User: The target is a glycosyltransferase from Muribaculaceae.

Target sequence: MTTAIIITTYNAPRDLQLILRSVAAQSLRPDEIIIADDGSRDETRQMIESFRPTFGERLKHIWQPDDGFQLSRIRNKAIAAATSDYIIMVDGDVILHHHFVRDHARFARRGTFVAGMRSKLAPIVSQKIRSGKYSGHLAWWSTPMEGLRIYTIRAPWLSSLLRNHHKGSVRQLIGCNMAFWREDALKVNGYDESFTTWGEEDREFAARLYNIGLKRRNMLFAGLQYHLYHKTRRDEGSIEGNGKRLRYTIASGRTRCADGIVKE

Starting minibinder: DDDDEDDEIFILAMAVEALSKLREEYEGENISFEDFVEKVVERIKKEAEENGDTEEELYQNLIVFAILLKAMM

Here is the predicted structure of the unmutated complex.
């Protein structure tokens, strides 16, 4: 089984540097490292290319002109550019546990897609990491967190025992730690590119995966990532509009979007 | 949204349920509490070896097991 990690980014070269360092430290190396770049300036390209000696031909920079929030479009371009069997989708503002890729690869199963978790680092820890002044390792018992500490616990034996029940619901899905077979993403035509504001695009993608008969597997206690603190900037009005799109997909049972990887 | 407390309770319940189901599998063999603990510890050690986990990562897993075992009692 070959793996591609797709990392989304927009004008955040320092955060991208941090996640790429964590990709370089993986116990299982991904076969492809694809940067899905929603229109960053040239300094981001230079940062990506500084990793070329480390990653070689596995490193791919997929860039599109800055046209506002076009996350679904750049994700689709990255999926189309991938040649690996299995896709791991993450945001560019996380640090990956050194077994992150291995945990996802071991958790992969045909007929399913994976929703993982993330821990939220405290602002002071995030600031120190970004400034290069953090001297400790990330530890479940001691590192200051903004979110729930339970998301920092890695216990693969427990992860393997848990049932991956789903209720046909997209609640609590986060798109910043998702994994799926590339073949299944193509069956649903990727993300719906009509989502041009923040929110619900990942849940709508998942709803179409459900509609082709896949089950969600929640990966707890494995596949850990540490989210760097950002001040939240959310448009609640756009979330409601996107919510209507999501509800339509659930109610209609549609499997493919018209504006996806292939324009239909 | 901000249902983190509900998520934590749900995750803890799932972890306890998984360990309880594992105990049920062994109770069909009339296993003692001490033998149950030893079997789970051996499973944890085996998975750590297969995963290439460090000694520190192994000890963290054993601590998680101890915490969950306490929660079951």
């Amino acid at each position: 089984m070959t793996t591609a990690i797709i990392i989304t980014t927009y004008n955040a070269p320092r955060d991208l540097q941090l996640i790429l360092r964590s990709v370089a430290a993986q116990s299982l190396r991904p076969d492809e490292i694809i940067i899905a770049d929603d229109g960053s300036r040239d300094e981001t390209r230079q940062m990506i290319e500084s990793f070329r000696p480390t990653f070689g031909e596995r490193l791919k920079h997929i860039w599109q002109p800055d046209d506002g929030f076009q996350l679904s479009r750049i994700r689709n371009k990255a999926i189309a550019a991938a040649t690996s069997d299995y896709i791991i989708m993450v945001d560019g503002d996380v640090i990956l546990h050194h077994h992150f890729v291995r945990d996802h690869a071991r958790f992969a199963r045909r007929g399913t897609f994976v929703a993982g978790m993330r821990s939220k680092l405290a602002p002071i820890v995030s600031q120190k990491i970004r400034s290069g002044k953090y001297s400790g390792h990330l530890a479940w018992w001691s590192t200051p967190m903004e979110g729930l500490r339970i998301y920092t616990i890695r216990a693969p034996w427990l992860s393997s025992l848990l049932r991956n029940h789903h209720k046909g619901s997209v609640r609590q899905l986060i798109g910043c730690n998702m994994a799926f077979w590339r073949e299944d993403a193509l069956k649903v035509n990727g993300y719906d590119e009509s989502f041009t504001t923040w929110g619900e695009e990942d849940r709508e993608f998942a709803a179409r995966l459900y509609n082709i008969g896949l089950k969600r597997r929640n990966m707890l206690f494995a596949g850990l990532q540490y989210h760097l603190y950002h001040k939240t900037r959310r448009d609640e009005g756009s979330i409601e509009g996107n919510g209507k799109r999501l509800r339509y997909t659930i109610a209609s049972g549609r499997t493919r979007c018209a504006d996806g990887i292939v324009k239909e | 949204d901000d249902d983190d407390e509900d998520d934590e309770i749900f995750i803890l319940a799932m972890a306890v349920e998984a360990l309880s189901k594992l105990r049920e599998e062994y109770e069909g063999e009339n296993i003692s509490f001490e033998d149950f603990v030893e079997k789970v510890v051996e499973r944890i050690k085996k998975e750590a070896e297969e995963n290439g986990d460090t000694e520190e990562e192994l000890y963290q897993n054993l601590i998680v097991f101890a915490i969950l075992l306490k929660a079951m009692m």

Model: Every structure and binding outcome here is a computed prediction, not a measurement.

User: I'd welcome your opinion on whether V40M pushes the binder's affinity up or down.

Model: Up, in the prediction. V40, on the binder's second helix, only grazes the target's W157, whereas M40 rests against it. The longer, flexible side chain probably covers more of the tryptophan ring. V40M is carried forward.

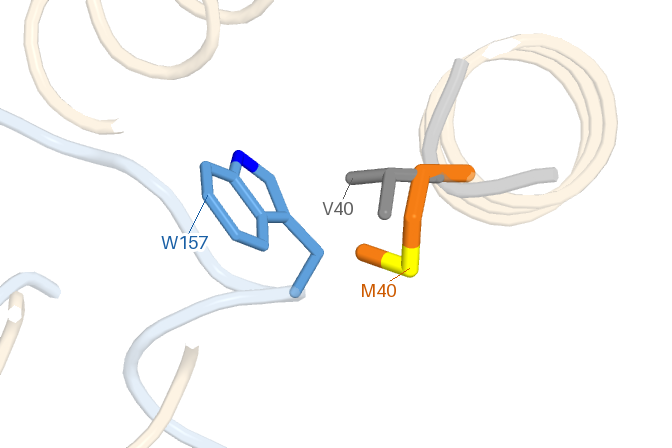
V40M beside the target's W157, with the old side chain gray, the new one orange and target residues blue. Only one of the repeated predictions is pictured each time, with dashes for its possible hydrogen bonds; the description keeps to bonds found in a majority of the models.

User: Does adding D4N/A15S make the binder bind the target better?

Model: Yes, predicted binding goes up. In the binder's opening loop, N4 largely gives up the contact D4 has with the target's L148, while neighboring D3 gains a salt bridge to the target's K120. On the first helix, S15 meets the target's L158 just as alanine does. Removing a charge may let the loop settle differently, but neither substitution can be credited alone. Both are kept.

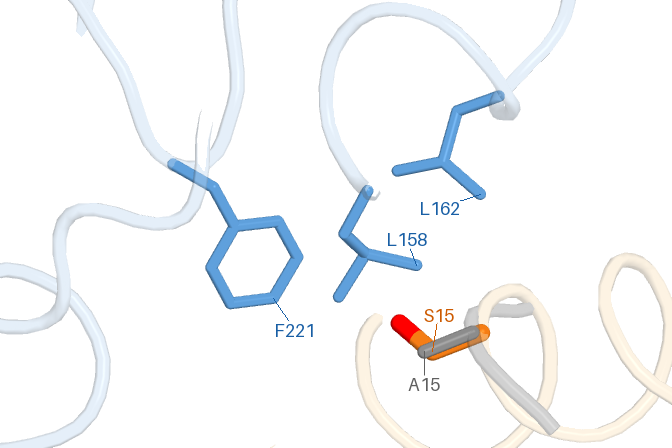
A15S with the target's L158, L162 and F221.

User: If we swap in A18N/I44Y, does the binder hold onto the target any differently?

Model: Yes, it is predicted to lose hold badly. Beforehand, the binder's A18, on the first helix, lies against the target's L161, and its I44, on the second, against W157. The variant yields no trustworthy placement, so its contacts are unknown. A polar amide or a bulky ring may fit this hydrophobic surface poorly, but either could be responsible. Both are dropped.

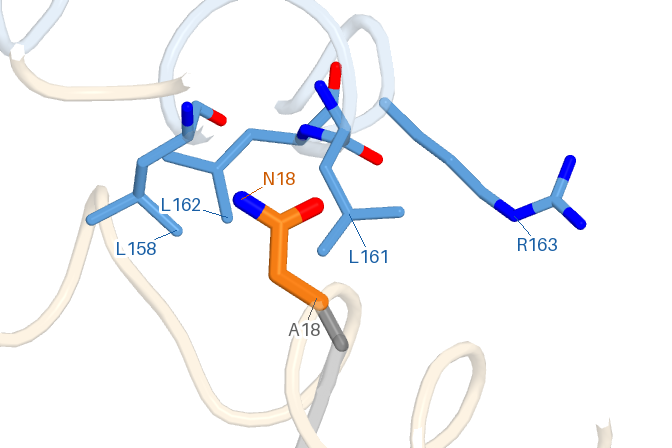
A18N laid onto the earlier design's pose, with the target's L158, L161, L162 and R163.

User: Consider N61Q. Does it raise, lower or preserve binding?

Model: It raises predicted binding. N61, on the binder's third helix, touches the target's A155 and W157 and hydrogen-bonds to the latter. Glutamine loses that bond but extends its contact to P156. The binder's E57 also gains a hydrogen bond to the target's H98, while D3 loses its salt bridge. The extra reach plausibly suits this target loop, and N61Q joins the best design so far.

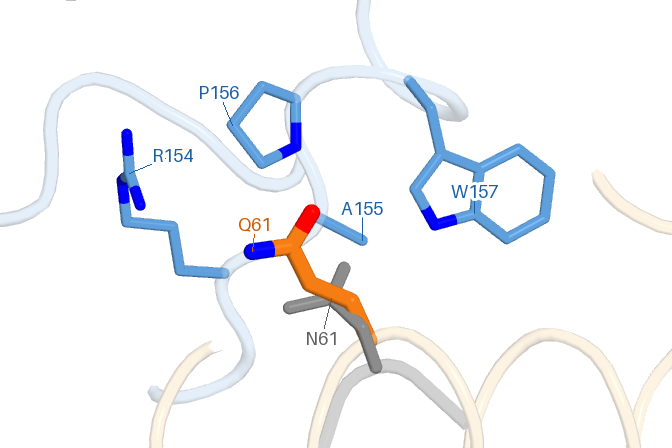
N61Q alongside the target's R154, A155, P156 and W157.

User: Verdict on A13D/Q60I?

Model: Strongly detrimental, as modelled. Position 13, on the binder's first helix, has no lasting target contact with either residue, and position 60, on the third, meets the target's W140 with both. Yet the binder shifts: its D3 loses the target's K120, G147 and L148, while its D7 picks up L148 and Y151. The new charge might disturb the binder's own fold, though this pair cannot show that. Neither substitution is kept.

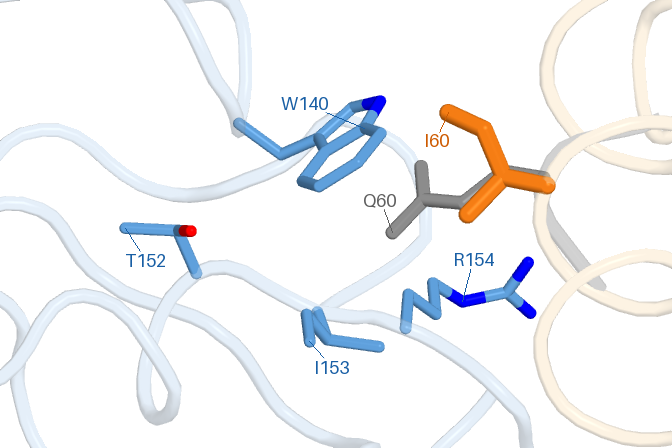
Q60I with the target's W140, T152, I153 and R154.

User: Tell me whether Q61H leaves binding better or worse than in the best design so far.

Model: Worse, by the prediction. Histidine keeps the contact with the target's P156 and forms hydrogen bonds involving R154 and W157, but lacks glutamine's snug contact with A155 and W157. A rigid ring may follow this loop less well, and the added hydrogen bonds apparently do not compensate. Q61 stays.

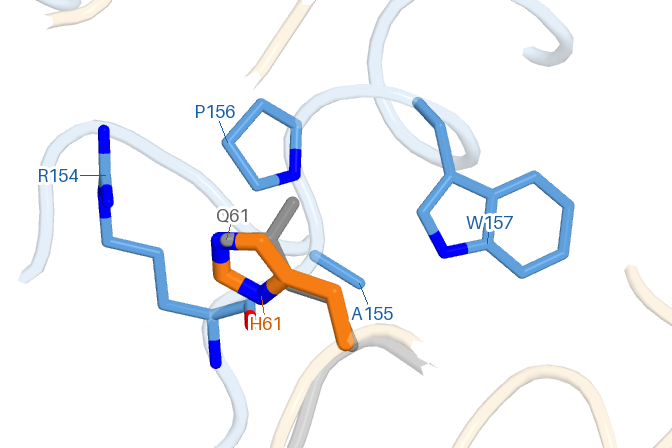
Q61H beside the target's R154, A155, P156 and W157.

User: In your opinion, does D53Y push affinity up or down?

Model: Far down, computationally. D53, in the loop between the binder's second and third helices, forms a salt bridge with the target's R154 and a hydrogen bond with H99. Tyrosine touches R154 and P156 and hydrogen-bonds to the arginine, but loses both the charge pairing and the H99 bond. The binder's E57 also lets go of the target's H98. This basic patch seems to need a carboxylate, so D53 remains.

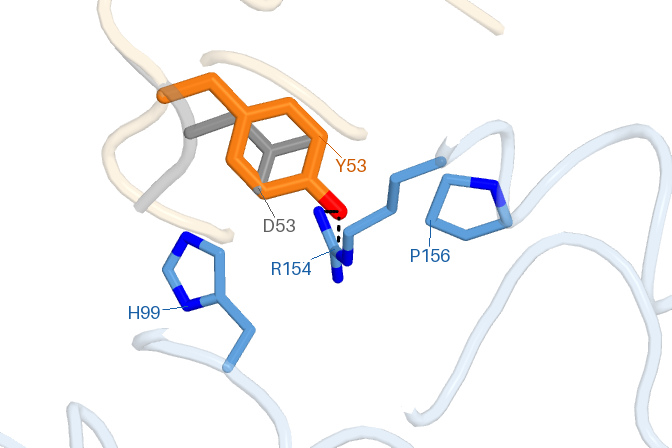
D53Y with the target's H99, R154 and P156.

User: Does Q61M make the binder bind better?

Model: No, it is predicted to bind worse. Methionine still meets the target's A155 and W157 but misses P156, and the binder's E57 loses its hydrogen bond to the target's H99. Taken with asparagine and histidine, this suggests the position benefits from glutamine's particular mix of length, flexibility and a polar tip. Q61 is retained.

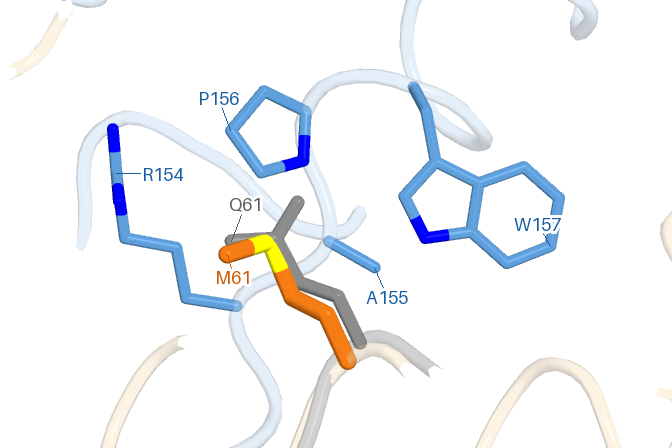
Q61M against the target's R154, A155, P156 and W157.

User: With Q60Y swapped in, does the binder hold on any differently?

Model: Not really; the predicted hold is much as before. The binder's Q60 lies against the target's W140, and tyrosine reaches W141 as well. Aromatic rings often pair well with tryptophan, but the wider contact brings no clear benefit here, so the substitution is not adopted.

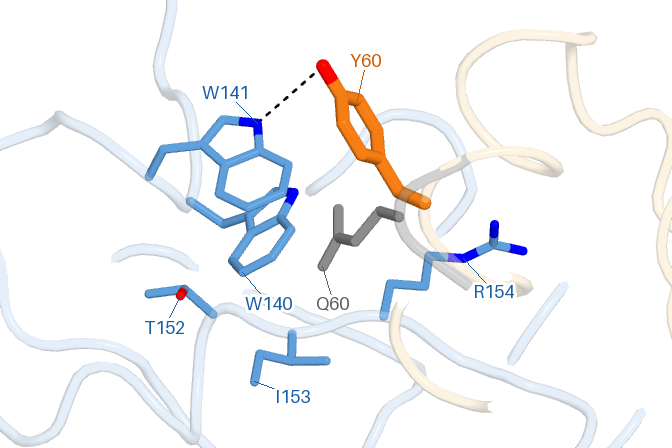
Q60Y with the target's W140, W141, T152, I153 and R154.

User: Consider L68Y. Is binding raised, lowered or preserved?

Model: Lowered sharply, in the model. Both residues, late in the binder's third helix, touch the target's L158, so the contacts alone do not explain the drop. Tyrosine may be too bulky, or its hydroxyl too polar, for a spot that suits leucine. L68 stays.

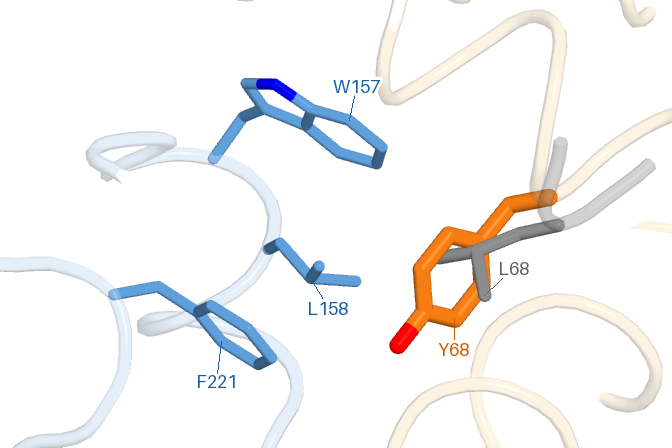
L68Y near the target's W157, L158 and F221.

User: What is the verdict on D6F/Q60I?

Model: Neutral, as predicted. D6, early in the binder's first helix, has no persistent partner, whereas F6 lies against the target's M117, Q172, N218 and L220, and its backbone hydrogen-bonds to Y151. Meanwhile the binder's D3 loses the target's K120, G147 and L148, so gains and losses may cancel. I60 keeps the contact with the target's W140. Its presence here hints that A13D drives the earlier drop, though F6 could be masking a cost. Neither substitution is carried forward.

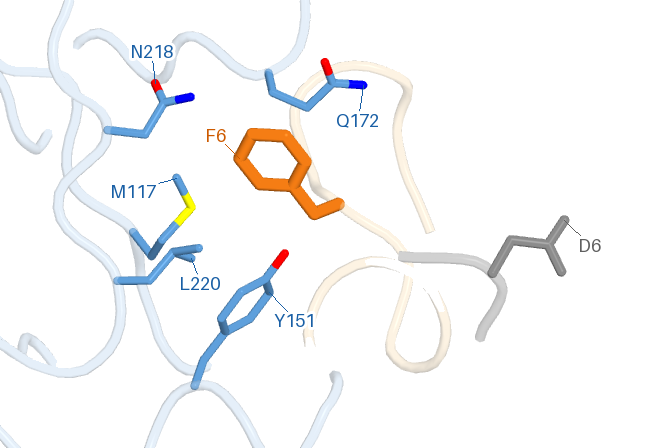
D6F, with the old binder laid onto the new pose, among the target's M117, Y151, Q172, N218 and L220.

User: Tell me whether V64L binds better or worse than the best design so far.

Model: Worse, according to the prediction. V64, on the binder's third helix, only brushes the target's I153, A155, W157 and L158. Leucine presses against W157 and F221, but the binder's E57 loses its bond to the target's H99, and Q61 slips off P156. The larger side chain may nudge the helix away from these partners. V64 is kept.

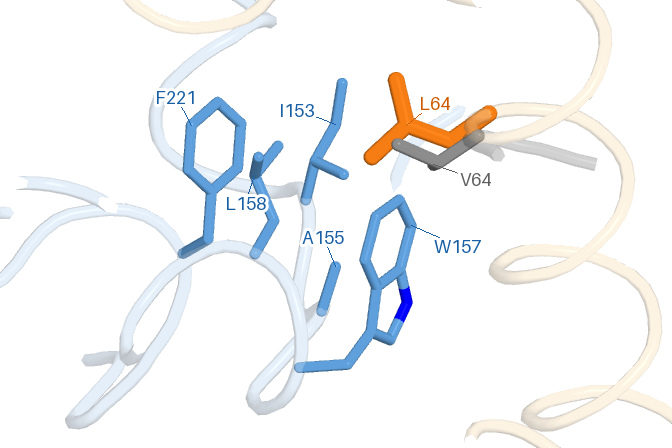
V64L with the target's I153, A155, W157, L158 and F221.

User: I'd welcome your view on whether I11F moves affinity up or down.

Model: Down by a large margin, in the prediction. I11, on the binder's first helix, nestles among the target's I150, Y151, L220 and F221. Phenylalanine keeps Y151 and L220 but loses I150 and F221. Both side chains are hydrophobic, so shape is the likely issue: a flat ring seems unable to fill the site as branched isoleucine does. I11 stays.

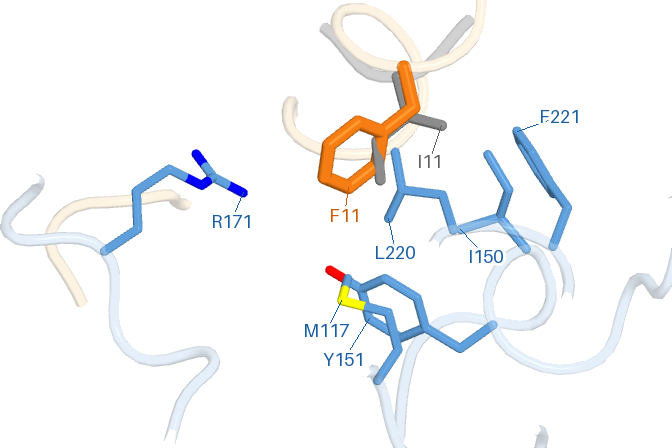
I11F among the target's M117, I150, Y151, R171, L220 and F221.

User: Does L12H improve binding?

Model: No, predicted binding is much worse. The binder's L12, also on the first helix, leans on the target's I150, while histidine finds no stable partner. The binder's F10 now meets the target's M117 and Q172, and D3 loses K120, G147 and L148. Replacing a hydrophobic contact with a polar ring probably unseats this end of the helix. L12 remains.

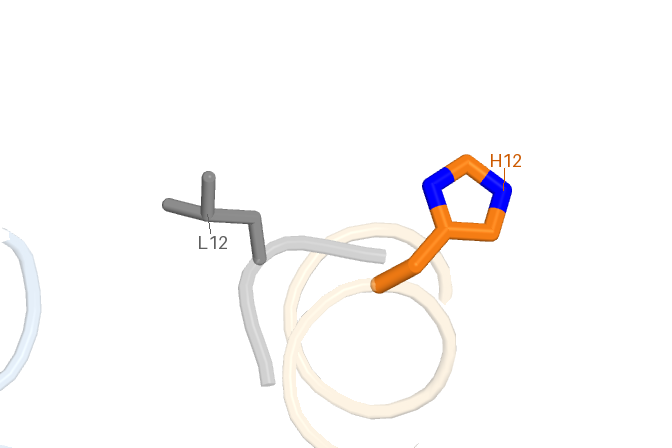
L12H, with the old binder laid onto the new pose and no target residue close enough to be drawn.

User: If we swap in D3E, does the hold change?

Model: Not really; it is modelled as about the same. D3, in the binder's opening loop, touches the target's K120, G147, L148 and Y151 and hydrogen-bonds to the L148 backbone. Glutamate loses the close fit against G147 and L148 but keeps the hydrogen bond, the other contacts and the charge, which may be enough. The best design so far keeps D3.

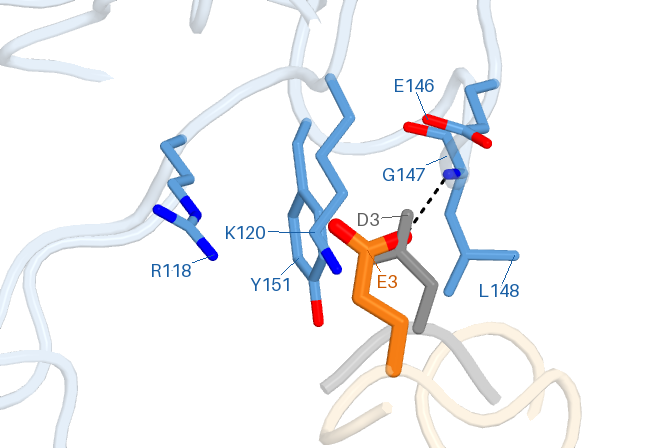
D3E with the target's R118, K120, E146, G147, L148 and Y151.

User: Consider E57N. Does it raise, lower or preserve binding?

Model: It lowers predicted binding. E57, on the binder's third helix, hydrogen-bonds to the target's H98 and H99. Asparagine, shorter and uncharged, makes no lasting contact, and the binder's Q61 also loses the target's P156. Reaching the histidines probably takes glutamate's length, its charge or both. E57 stays.

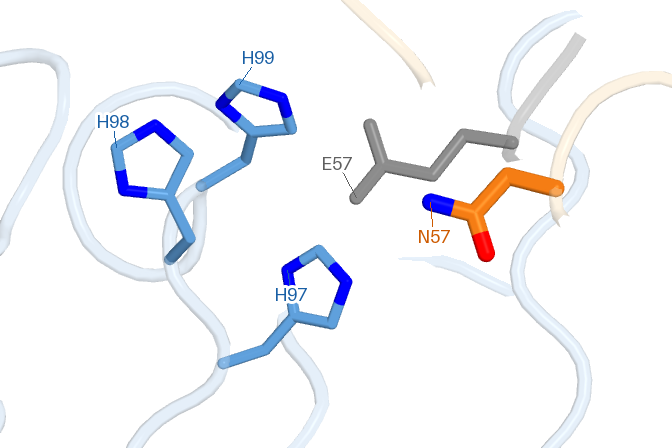
E57N beside the target's H97, H98 and H99.

User: Which design is best overall, and what does this target want from a binder?

Model: The best carries D4N/A15S/V40M/N61Q. It is predicted to bind far better than the starting design, with a confidently modelled interface.

Final sequence: DDDNEDDEIFILAMSVEALSKLREEYEGENISFEDFVEKMVERIKKEAEENGDTEEELYQQLIVFAILLKAMM

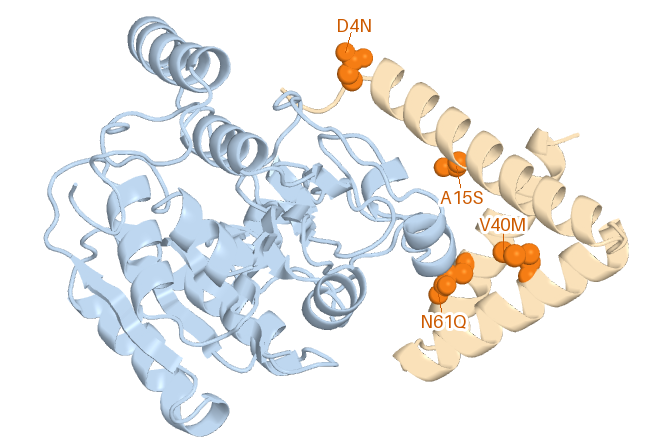
The whole final complex, with the target pale blue, the binder pale orange and side chains that differ from the start as orange spheres.

The predictions favor well-fitted hydrophobic side chains over much of the interface. The binder's I11 and L12 cover the target's I150, with I11 also reaching Y151, L220 and F221. The binder's M40, I44 and F65 surround the target's W157, while L68 meets L158, and A18 and L22 meet L161.

Beside that surface, they favor specific polar residues: aspartate at binder position 53 for the target's R154 and H99, glutamate at 57 for H98 and H99, and glutamine at 61 along A155, P156 and W157. There is more freedom at binder position 3, which accepts either acid, and at 60, which accepts tyrosine.

They disfavor aromatic rings at 11 and 68, histidine at 12, leucine at 64, histidine or methionine at 61, and giving up the acids at 53 and 57. A18N/I44Y and A13D/Q60I are also best avoided as pairs. Added bulk appears useful where it closes a gap, as at 40, and costly where it displaces existing contacts.